Target, a VapC family toxin from a type II toxin-antitoxin system: MTAGLLLDTNALLLLSFQPEDVPPRHLEAFEATDRFVSQICAIEIAIKFSLGKLPLSPNFRMDFSSAFNQIVSDLSADLLPIDLKHIDRLSRLPLFHRDPFDRLIIAQALEHDLTVMTRDRAFAAYPGLSLVQI

Starting design, an 88-residue minibinder: MSPEEADRQVEEFRRRLEEYMDRKGWSREERRRARLLFFLIAYLVRKYGVHIPMEEYFASGGTLADLREAFWSVFSEAARRRRERRRR

In silico complex, binder last:
Amino acid sequence: MTAGLLLDTNALLLLSFQPEDVPPRHLEAFEATDRFVSQICAIEIAIKFSLGKLPLSPNFRMDFSSAFNQIVSDLSADLLPIDLKHIDRLSRLPLFHRDPFDRLIIAQALEHDLTVMTRDRAFAAYPGLSLVQI
Amino acid sequence: MSPEEADRQVEEFRRRLEEYMDRKGWSREERRRARLLFFLIAYLVRKYGVHIPMEEYFASGGTLADLREAFWSVFSEAARRRRERRRR
Repeated sequence: MTAGLLLDTNALLLLSFQPEDVPPRHLEAFEATDRFVSQICAIEIAIKFSLGKLPLSPNFRMDFSSAFNQIVSDLSADLLPIDLKHIDRLSRLPLFHRDPFDRLIIAQALEHDLTVMTRDRAFAAYPGLSLVQI
Repeated sequence: MSPEEADRQVEEFRRRLEEYMDRKGWSREERRRARLLFFLIAYLVRKYGVHIPMEEYFASGGTLADLREAFWSVFSEAARRRRERRRR
């Protein structure tokens, strides 16, 4: 799978707000490859932010969509919207882990032949999924 | 350096880099890579007070490869300053 990188939520936040914690080899790969951010990441961030679980700038409170789009723009990435074909694929995924957001991201990656950039080792259980573990 | 000096440096580099890429007719792919490298440089400069080797970069020919070298120079200095902060 070589069409590009799809960031999970934790990788997106790490690259956006603490890139010096990403191993140098992965920063090189991230720079050299087409980059995608799932719209699912916006949902997960919004929920965690509303629950007080993410220390984000006040801009997210004032205008969440604008602040999120700035993150995507800063990384020179393309936003990947949610489509019914992703949900169809989700319905057929094995239940190797239970986080519905992670499962939707996996469904998108498989549908679009993308490599998932993630810190979550549970992604490795999915057959045919290409990964960069950061 | 002060946060104001860091911001001035970052904004000057952004402007010069964008003008340079326009003048040289860089492809969409080259610009996207350069803009990511710029974002990373700007982050490190603001957080750690590292100087951008701006004049050196443009004197060297200003290729994408030269920009990567500028990034790693900034990254290395930022890493050194990060280690110094931890030891205190």

The site was a largely helical patch of the target, where hydrophobic F17, P19, P24, L27, F30 and L75 lay among acidic E20, D21, E28, E31, D74 and D78. The binder covered it with its second and fourth helices. All structures and binding outcomes here are predictions from modeled complexes, not measurements. Each variant was compared with the parent sequence, meaning the best design up to that point.

## Variant 1: E29→R

Predicted binding after E29→R was better than that of the parent sequence. The glutamate, on helix 2, had no steady partner, whereas arginine formed a salt bridge with target D34 and a hydrogen bond to the backbone of target A32. A positive charge probably suited this acidic edge, and the substitution was kept.

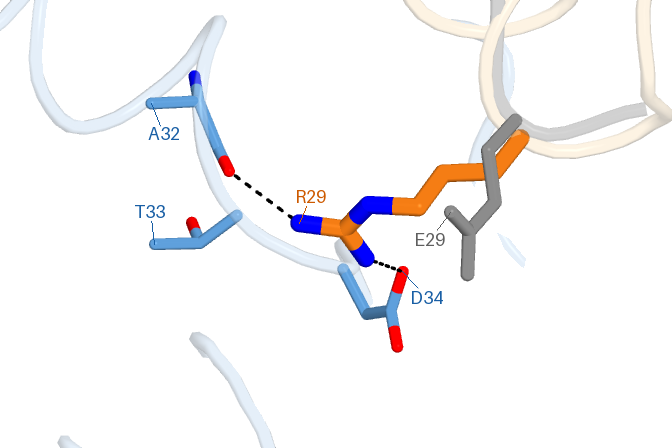
E29→R beside target A32, T33 and D34, with the old side chain gray, the new one orange and target residues blue. Throughout, dashed lines are the polar contacts of just the one model drawn; a bond that most other predictions lack is treated as absent in the text.

## Variant 2: L36→V + Y43→R

Against the parent sequence, L36→V + Y43→R had the predicted advantage. On helix 2, the smaller valine preserved leucine's packing against target F30, E31, R35 and L75. Arginine still lay against target F17 and P19, but traded tyrosine's hydrogen bonds to E20 and the F17 backbone for one to the S16 backbone. Binder L44 and K47 also settled against target E20. Neither substitution was tested alone, and both were carried forward.

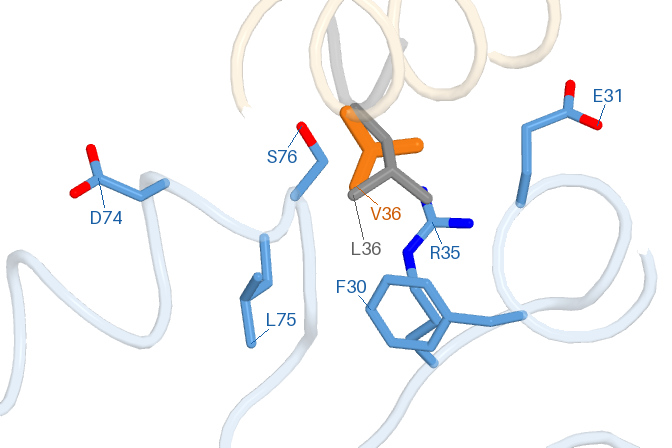
L36→V among target F30, E31, R35 and L75.

## Variant 3: F39→R + R43→V + W72→I

Modeled binding was reduced after F39→R + R43→V + W72→I. Position 39 gained polar bonds to target S16 and D74 but stopped touching L75. Valine lost R43's contacts with target S16 and F17, and isoleucine only grazed target E28 where tryptophan had also covered P24 and L27. The lost packing may have outweighed the new bonds.

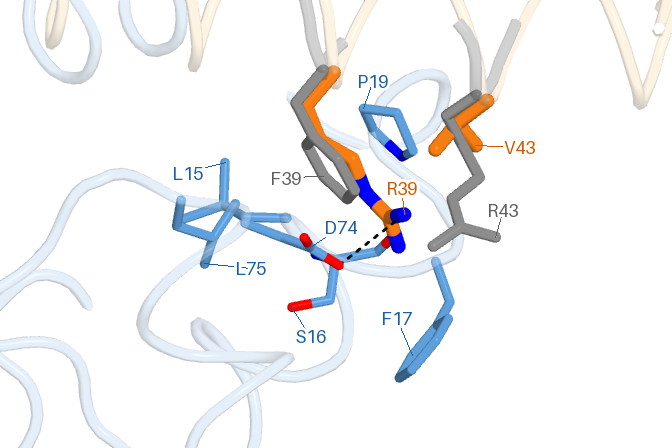
F39→R + R43→V near target S16, F17, P19 and D74.

## Variant 4: V36→A + L44→D + Y48→L

Compared with the parent sequence, V36→A + L44→D + Y48→L showed a large loss of predicted affinity. No reliable complex emerged, so the old contacts are the only guide. Alanine offered less surface to target F30 and L75, aspartate risked repelling target E20, and leucine could not replace Y48's hydrogen bond to that glutamate.

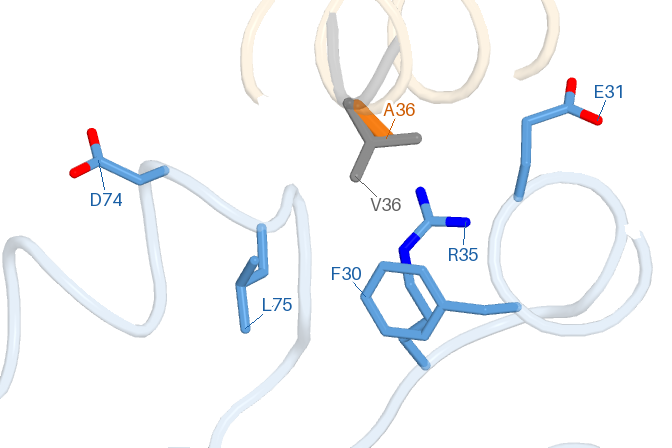
V36→A laid onto the earlier pose, near target F30, R35 and L75.

## Variant 5: R68→M

For R68→M, binding was expected to fall. This helix 4 arginine had only brushed target E31. Methionine rested against target E28 instead, and binder K47 lost its packing on target E20. Even a loosely placed positive charge may have helped near these glutamates.

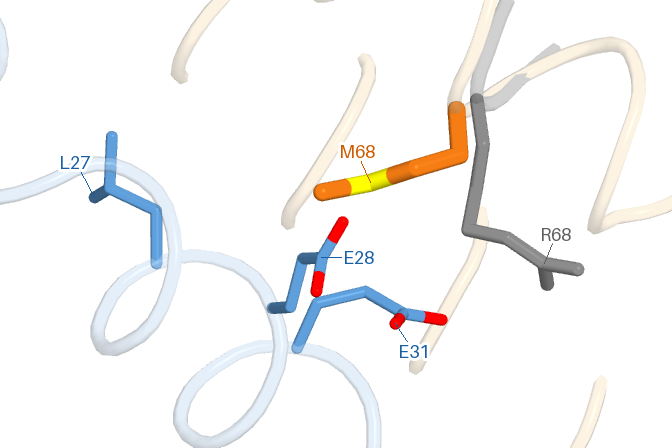
R68→M beside target L27, E28 and E31.

## Variant 6: F39→L + L40→R

Computed binding after F39→L + L40→R was far worse than that of the parent sequence, and the binder could not be placed with confidence. F39 had covered target S16, D74 and L75, while L40 had rested on target P19. Shrinking one and charging the other plausibly disrupted the hydrophobic center of the interface.

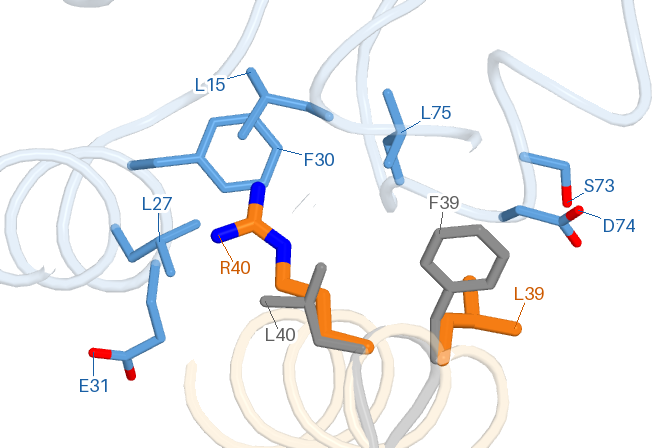
F39→L + L40→R laid onto the earlier pose, near target L27, F30, D74 and L75.

## Variant 7: V36→R + R68→K + W72→R

Between V36→R + R68→K + W72→R and the parent sequence, the prediction strongly favored the parent. The variant's position was uncertain. Long, charged arginines replaced both the valine against target F30 and L75 and the tryptophan over target P24 and L27, probably poor matches for nonpolar surfaces. Lysine at 68 preserved the charge.

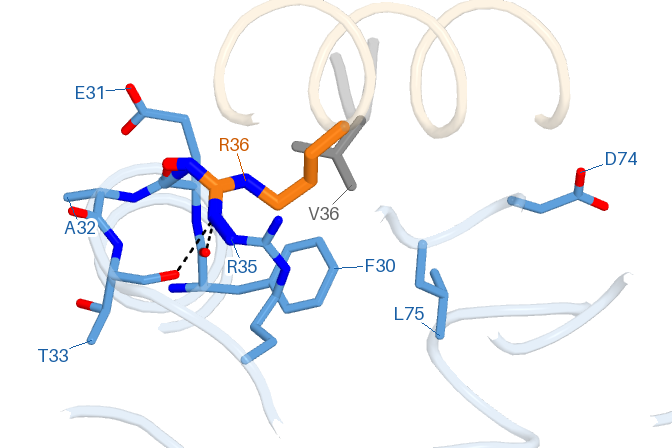
V36→R with target F30, E31, R35 and L75.

## Variant 8: R28→Y

Predicted binding was essentially unchanged after R28→Y. The arginine, early in helix 2, had made only glancing contact with target D78, and tyrosine found no lasting partner. This position apparently contributed little, and the parent sequence stayed.

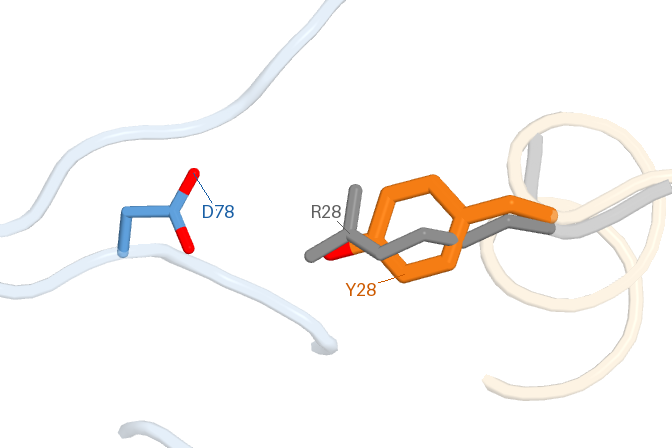
R28→Y near target D78.

## Variant 9: F75→L

The binder carrying F75→L showed no real change in predicted affinity. On helix 4, leucine kept phenylalanine's contact with target E20 but no longer reached P24 or L27. That extra packing seemed dispensable here, though the substitution was not adopted.

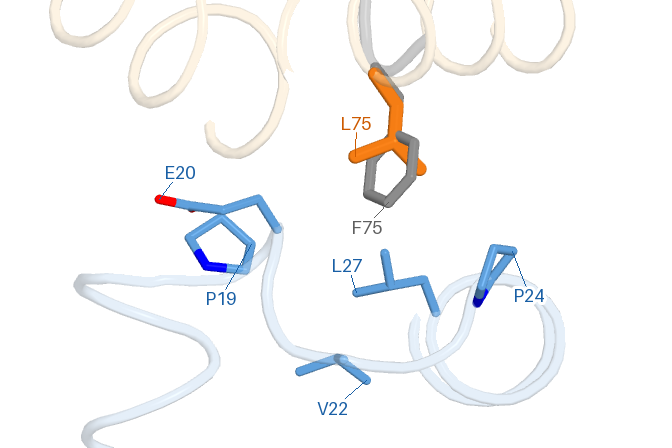
F75→L beside target E20, P24 and L27.

## Variant 10: L37→M

For L37→M, binding was expected to hold. Both side chains leaned from helix 2 onto target E31, suggesting that either medium-sized nonpolar residue could do the job. Leucine stayed.

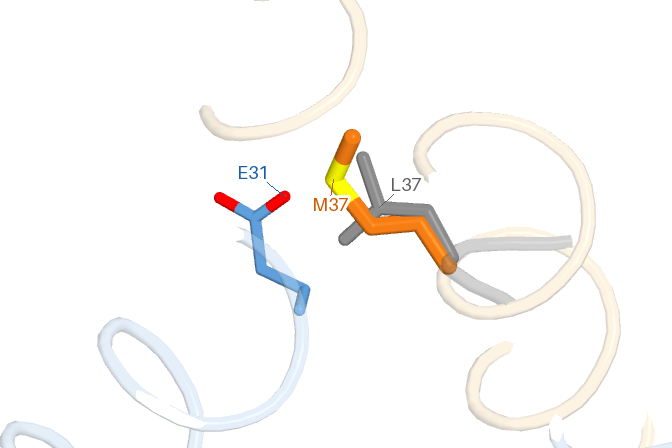
L37→M beside target E31.

## Variant 11: L37→E + R43→L + K47→N

Modeled binding after L37→E + R43→L + K47→N was much worse than that of the parent sequence, with no dependable bound structure. The substitutions put an acid where L37 had met target E31, and removed the side chains that hydrogen-bonded to target S16 and paired with target E20. A more negative helix 2 probably suited this acidic site poorly.

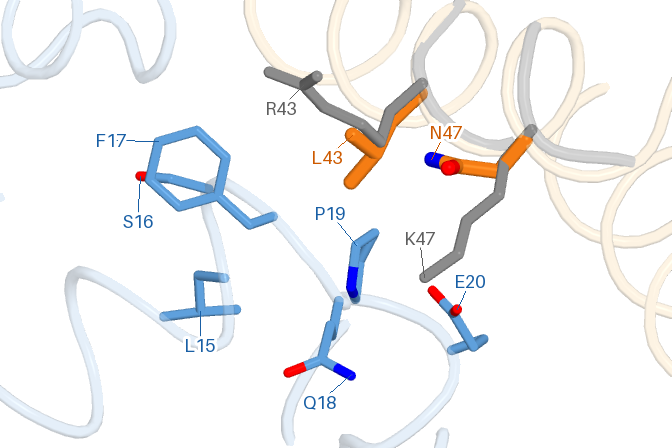
R43→L + K47→N laid onto the earlier pose, near target S16, F17, P19 and E20.

## Variant 12: R33→Q

Set against R33→Q, the parent sequence had the predicted advantage. The helix 2 arginine had packed against target E31 and A32 and formed a salt bridge with E31. Glutamine only skimmed those residues and target R35, suggesting that arginine's charge and reach were useful.

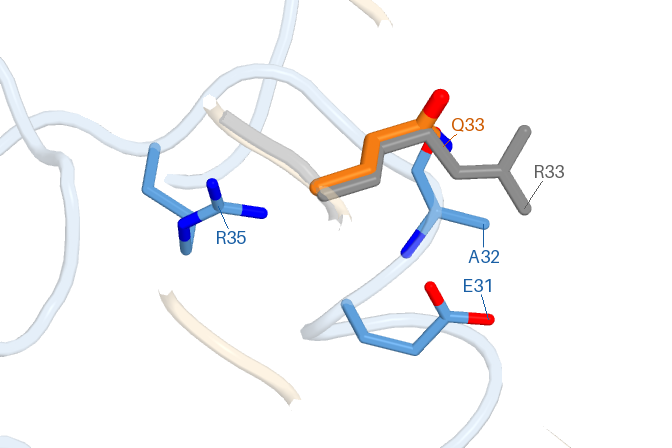
R33→Q near target E31, A32 and R35.

## Variant 13: R33→M + F39→M

Computed binding was sharply reduced after R33→M + F39→M, and no trustworthy pose was found. Methionine could supply neither R33's salt bridge to target E31 nor F39's flat ring against target S16, D74 and L75. Either loss, or both, could have been responsible.

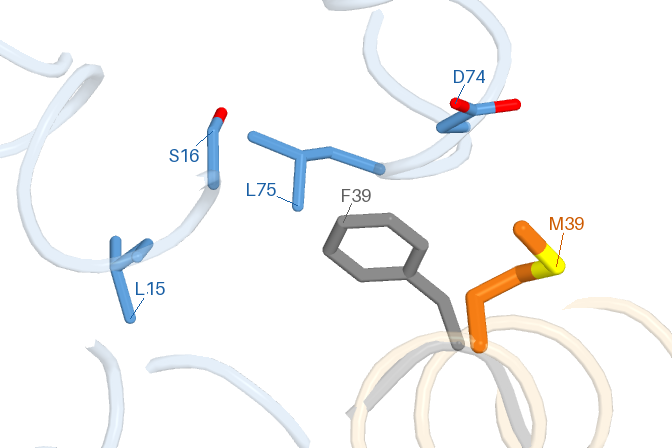
F39→M with target L15, S16, D74 and L75.

## Variant 14: V36→R

Relative to the parent sequence, V36→R alone showed a large loss of predicted affinity. The binder adopted a different pose, with arginine hydrogen-bonding to the backbone of target E20 and V22, away from valine's seat by F30 and L75. That seat apparently could not accept a long, positive side chain, perhaps partly because target R35 bordered it. This substitution could also account for the result of variant 7.

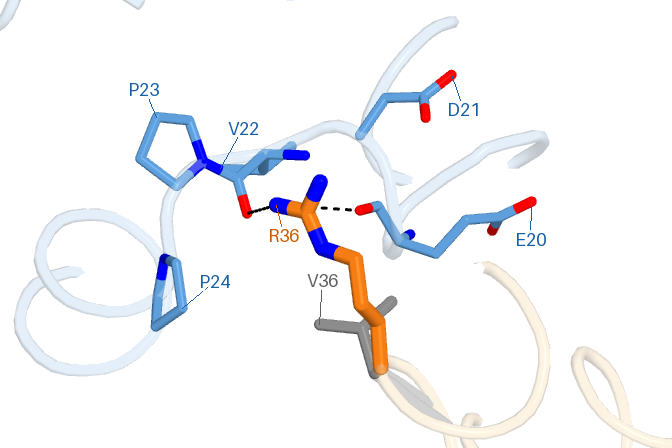
V36→R near target E20 and V22, with the old binder laid onto the new pose.

## Variant 15: R28→S + R33→M + Y48→E

For R28→S + R33→M + Y48→E, binding was expected to fall steeply. The complex was too uncertain to read, but methionine removed the charge that had paired with target E31, and glutamate replaced a hydrogen-bond donor to target E20 with a like charge. Given variant 8, position 28 was the least likely cause.

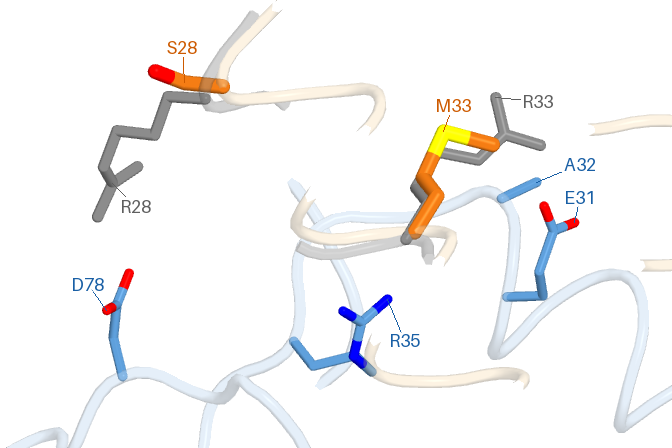
R28→S + R33→M with target E31, A32, R35 and D78.

## Variant 16: R32→Y + R35→E + Y48→E

Predicted binding after R32→Y + R35→E + Y48→E was far below that of the parent sequence, and the binder's placement was unresolved. Binder R32 had formed a salt bridge with target D78 and a hydrogen bond to the target S76 backbone. Besides removing that side chain, the variant put acids at positions facing target D74 and E20, likely adding repulsion.

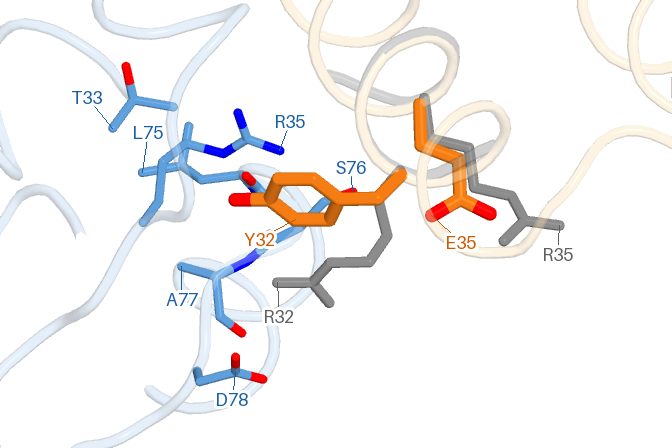
Binder R32→Y + R35→E laid onto the earlier pose, near target R35, S76 and D78.

## Variant 17: W72→L + F75→H + R82→K

Between W72→L + F75→H + R82→K and the parent sequence, the prediction favored the variant. Histidine kept phenylalanine's packing on target E20, P24 and L27 while adding hydrogen bonds to the backbone of P19 and V22. Lysine retained the salt bridge to target D21 and added one to E20, and binder K47 gained a hydrogen bond to the target F17 backbone.

Leucine gave up most of tryptophan's packing, only grazing target P24 and E28. The new polar contacts may have more than compensated, but no substitution was isolated. All three helix 4 changes were carried forward.

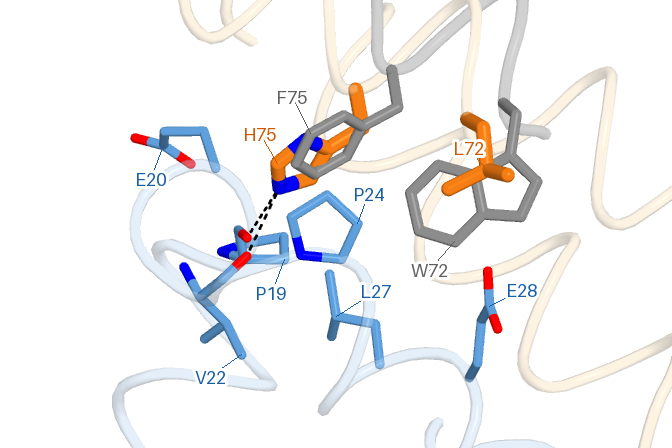
W72→L + F75→H beside target P19, V22, P24 and E28.

## Variant 18: R86→A

Modeled binding was about the same after R86→A. Neither residue, near the end of helix 4, held a steady contact with the target. Binder K82 lost its salt bridge to target E20 at no evident cost, and the parent sequence was retained.

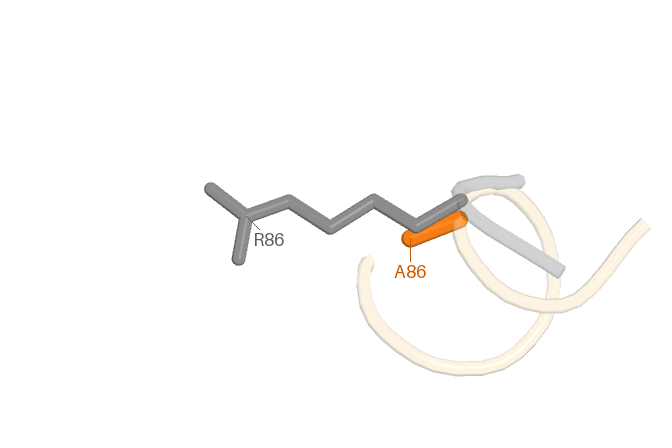
R86→A, with no target residue close enough to draw.

## What this target wants

The best design was variant 17, which combined E29→R + L36→V + Y43→R + W72→L + F75→H + R82→K. Its interface was modeled with confidence, and its predicted binding was far better than that of the starting design.

Final sequence: MSPEEADRQVEEFRRRLEEYMDRKGWSRRERRRARVLFFLIARLVRKYGVHIPMEEYFASGGTLADLREAFLSVHSEAARRKRERRRR

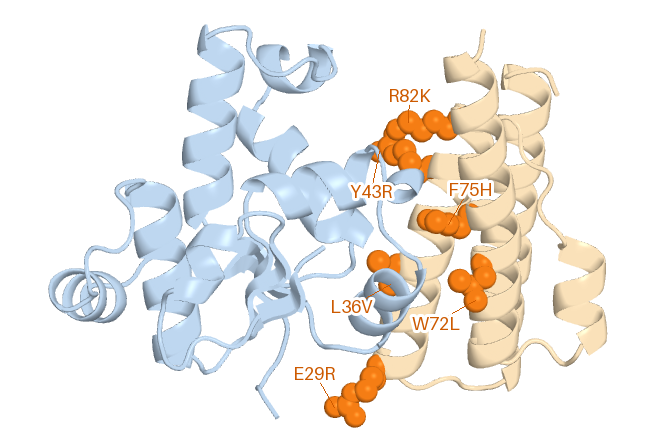
The final complex, with the target pale blue, the binder pale orange and side chains that differ from the start as orange spheres.

The predictions favored a nonpolar center on binder helix 2: compact V36 against target F30 and L75, aromatic F39 beside it, and L40 and L44 over target P19. Around that center, they favored positive side chains facing the target's acids, with binder R32 at D78, R33 and R68 at E31, K47 at E20 and K82 at D21. Arginine was also preferred to glutamate at binder position 29.

The favored design also used side chains that both packed and hydrogen-bonded: R43 and H75 reached the target's backbone, and Y48 met target E20. Binder positions 28, 37 and 86 tolerated the single substitutions tried, and a large aromatic at 72 was unnecessary alongside H75 and K82.

The clearest things to avoid, on these predictions, were arginine at 36 and the loss of positive charge at 33 or 68. Acids facing the target's acids and replacements of F39 also fared poorly, although those were only tested in combination with other substitutions.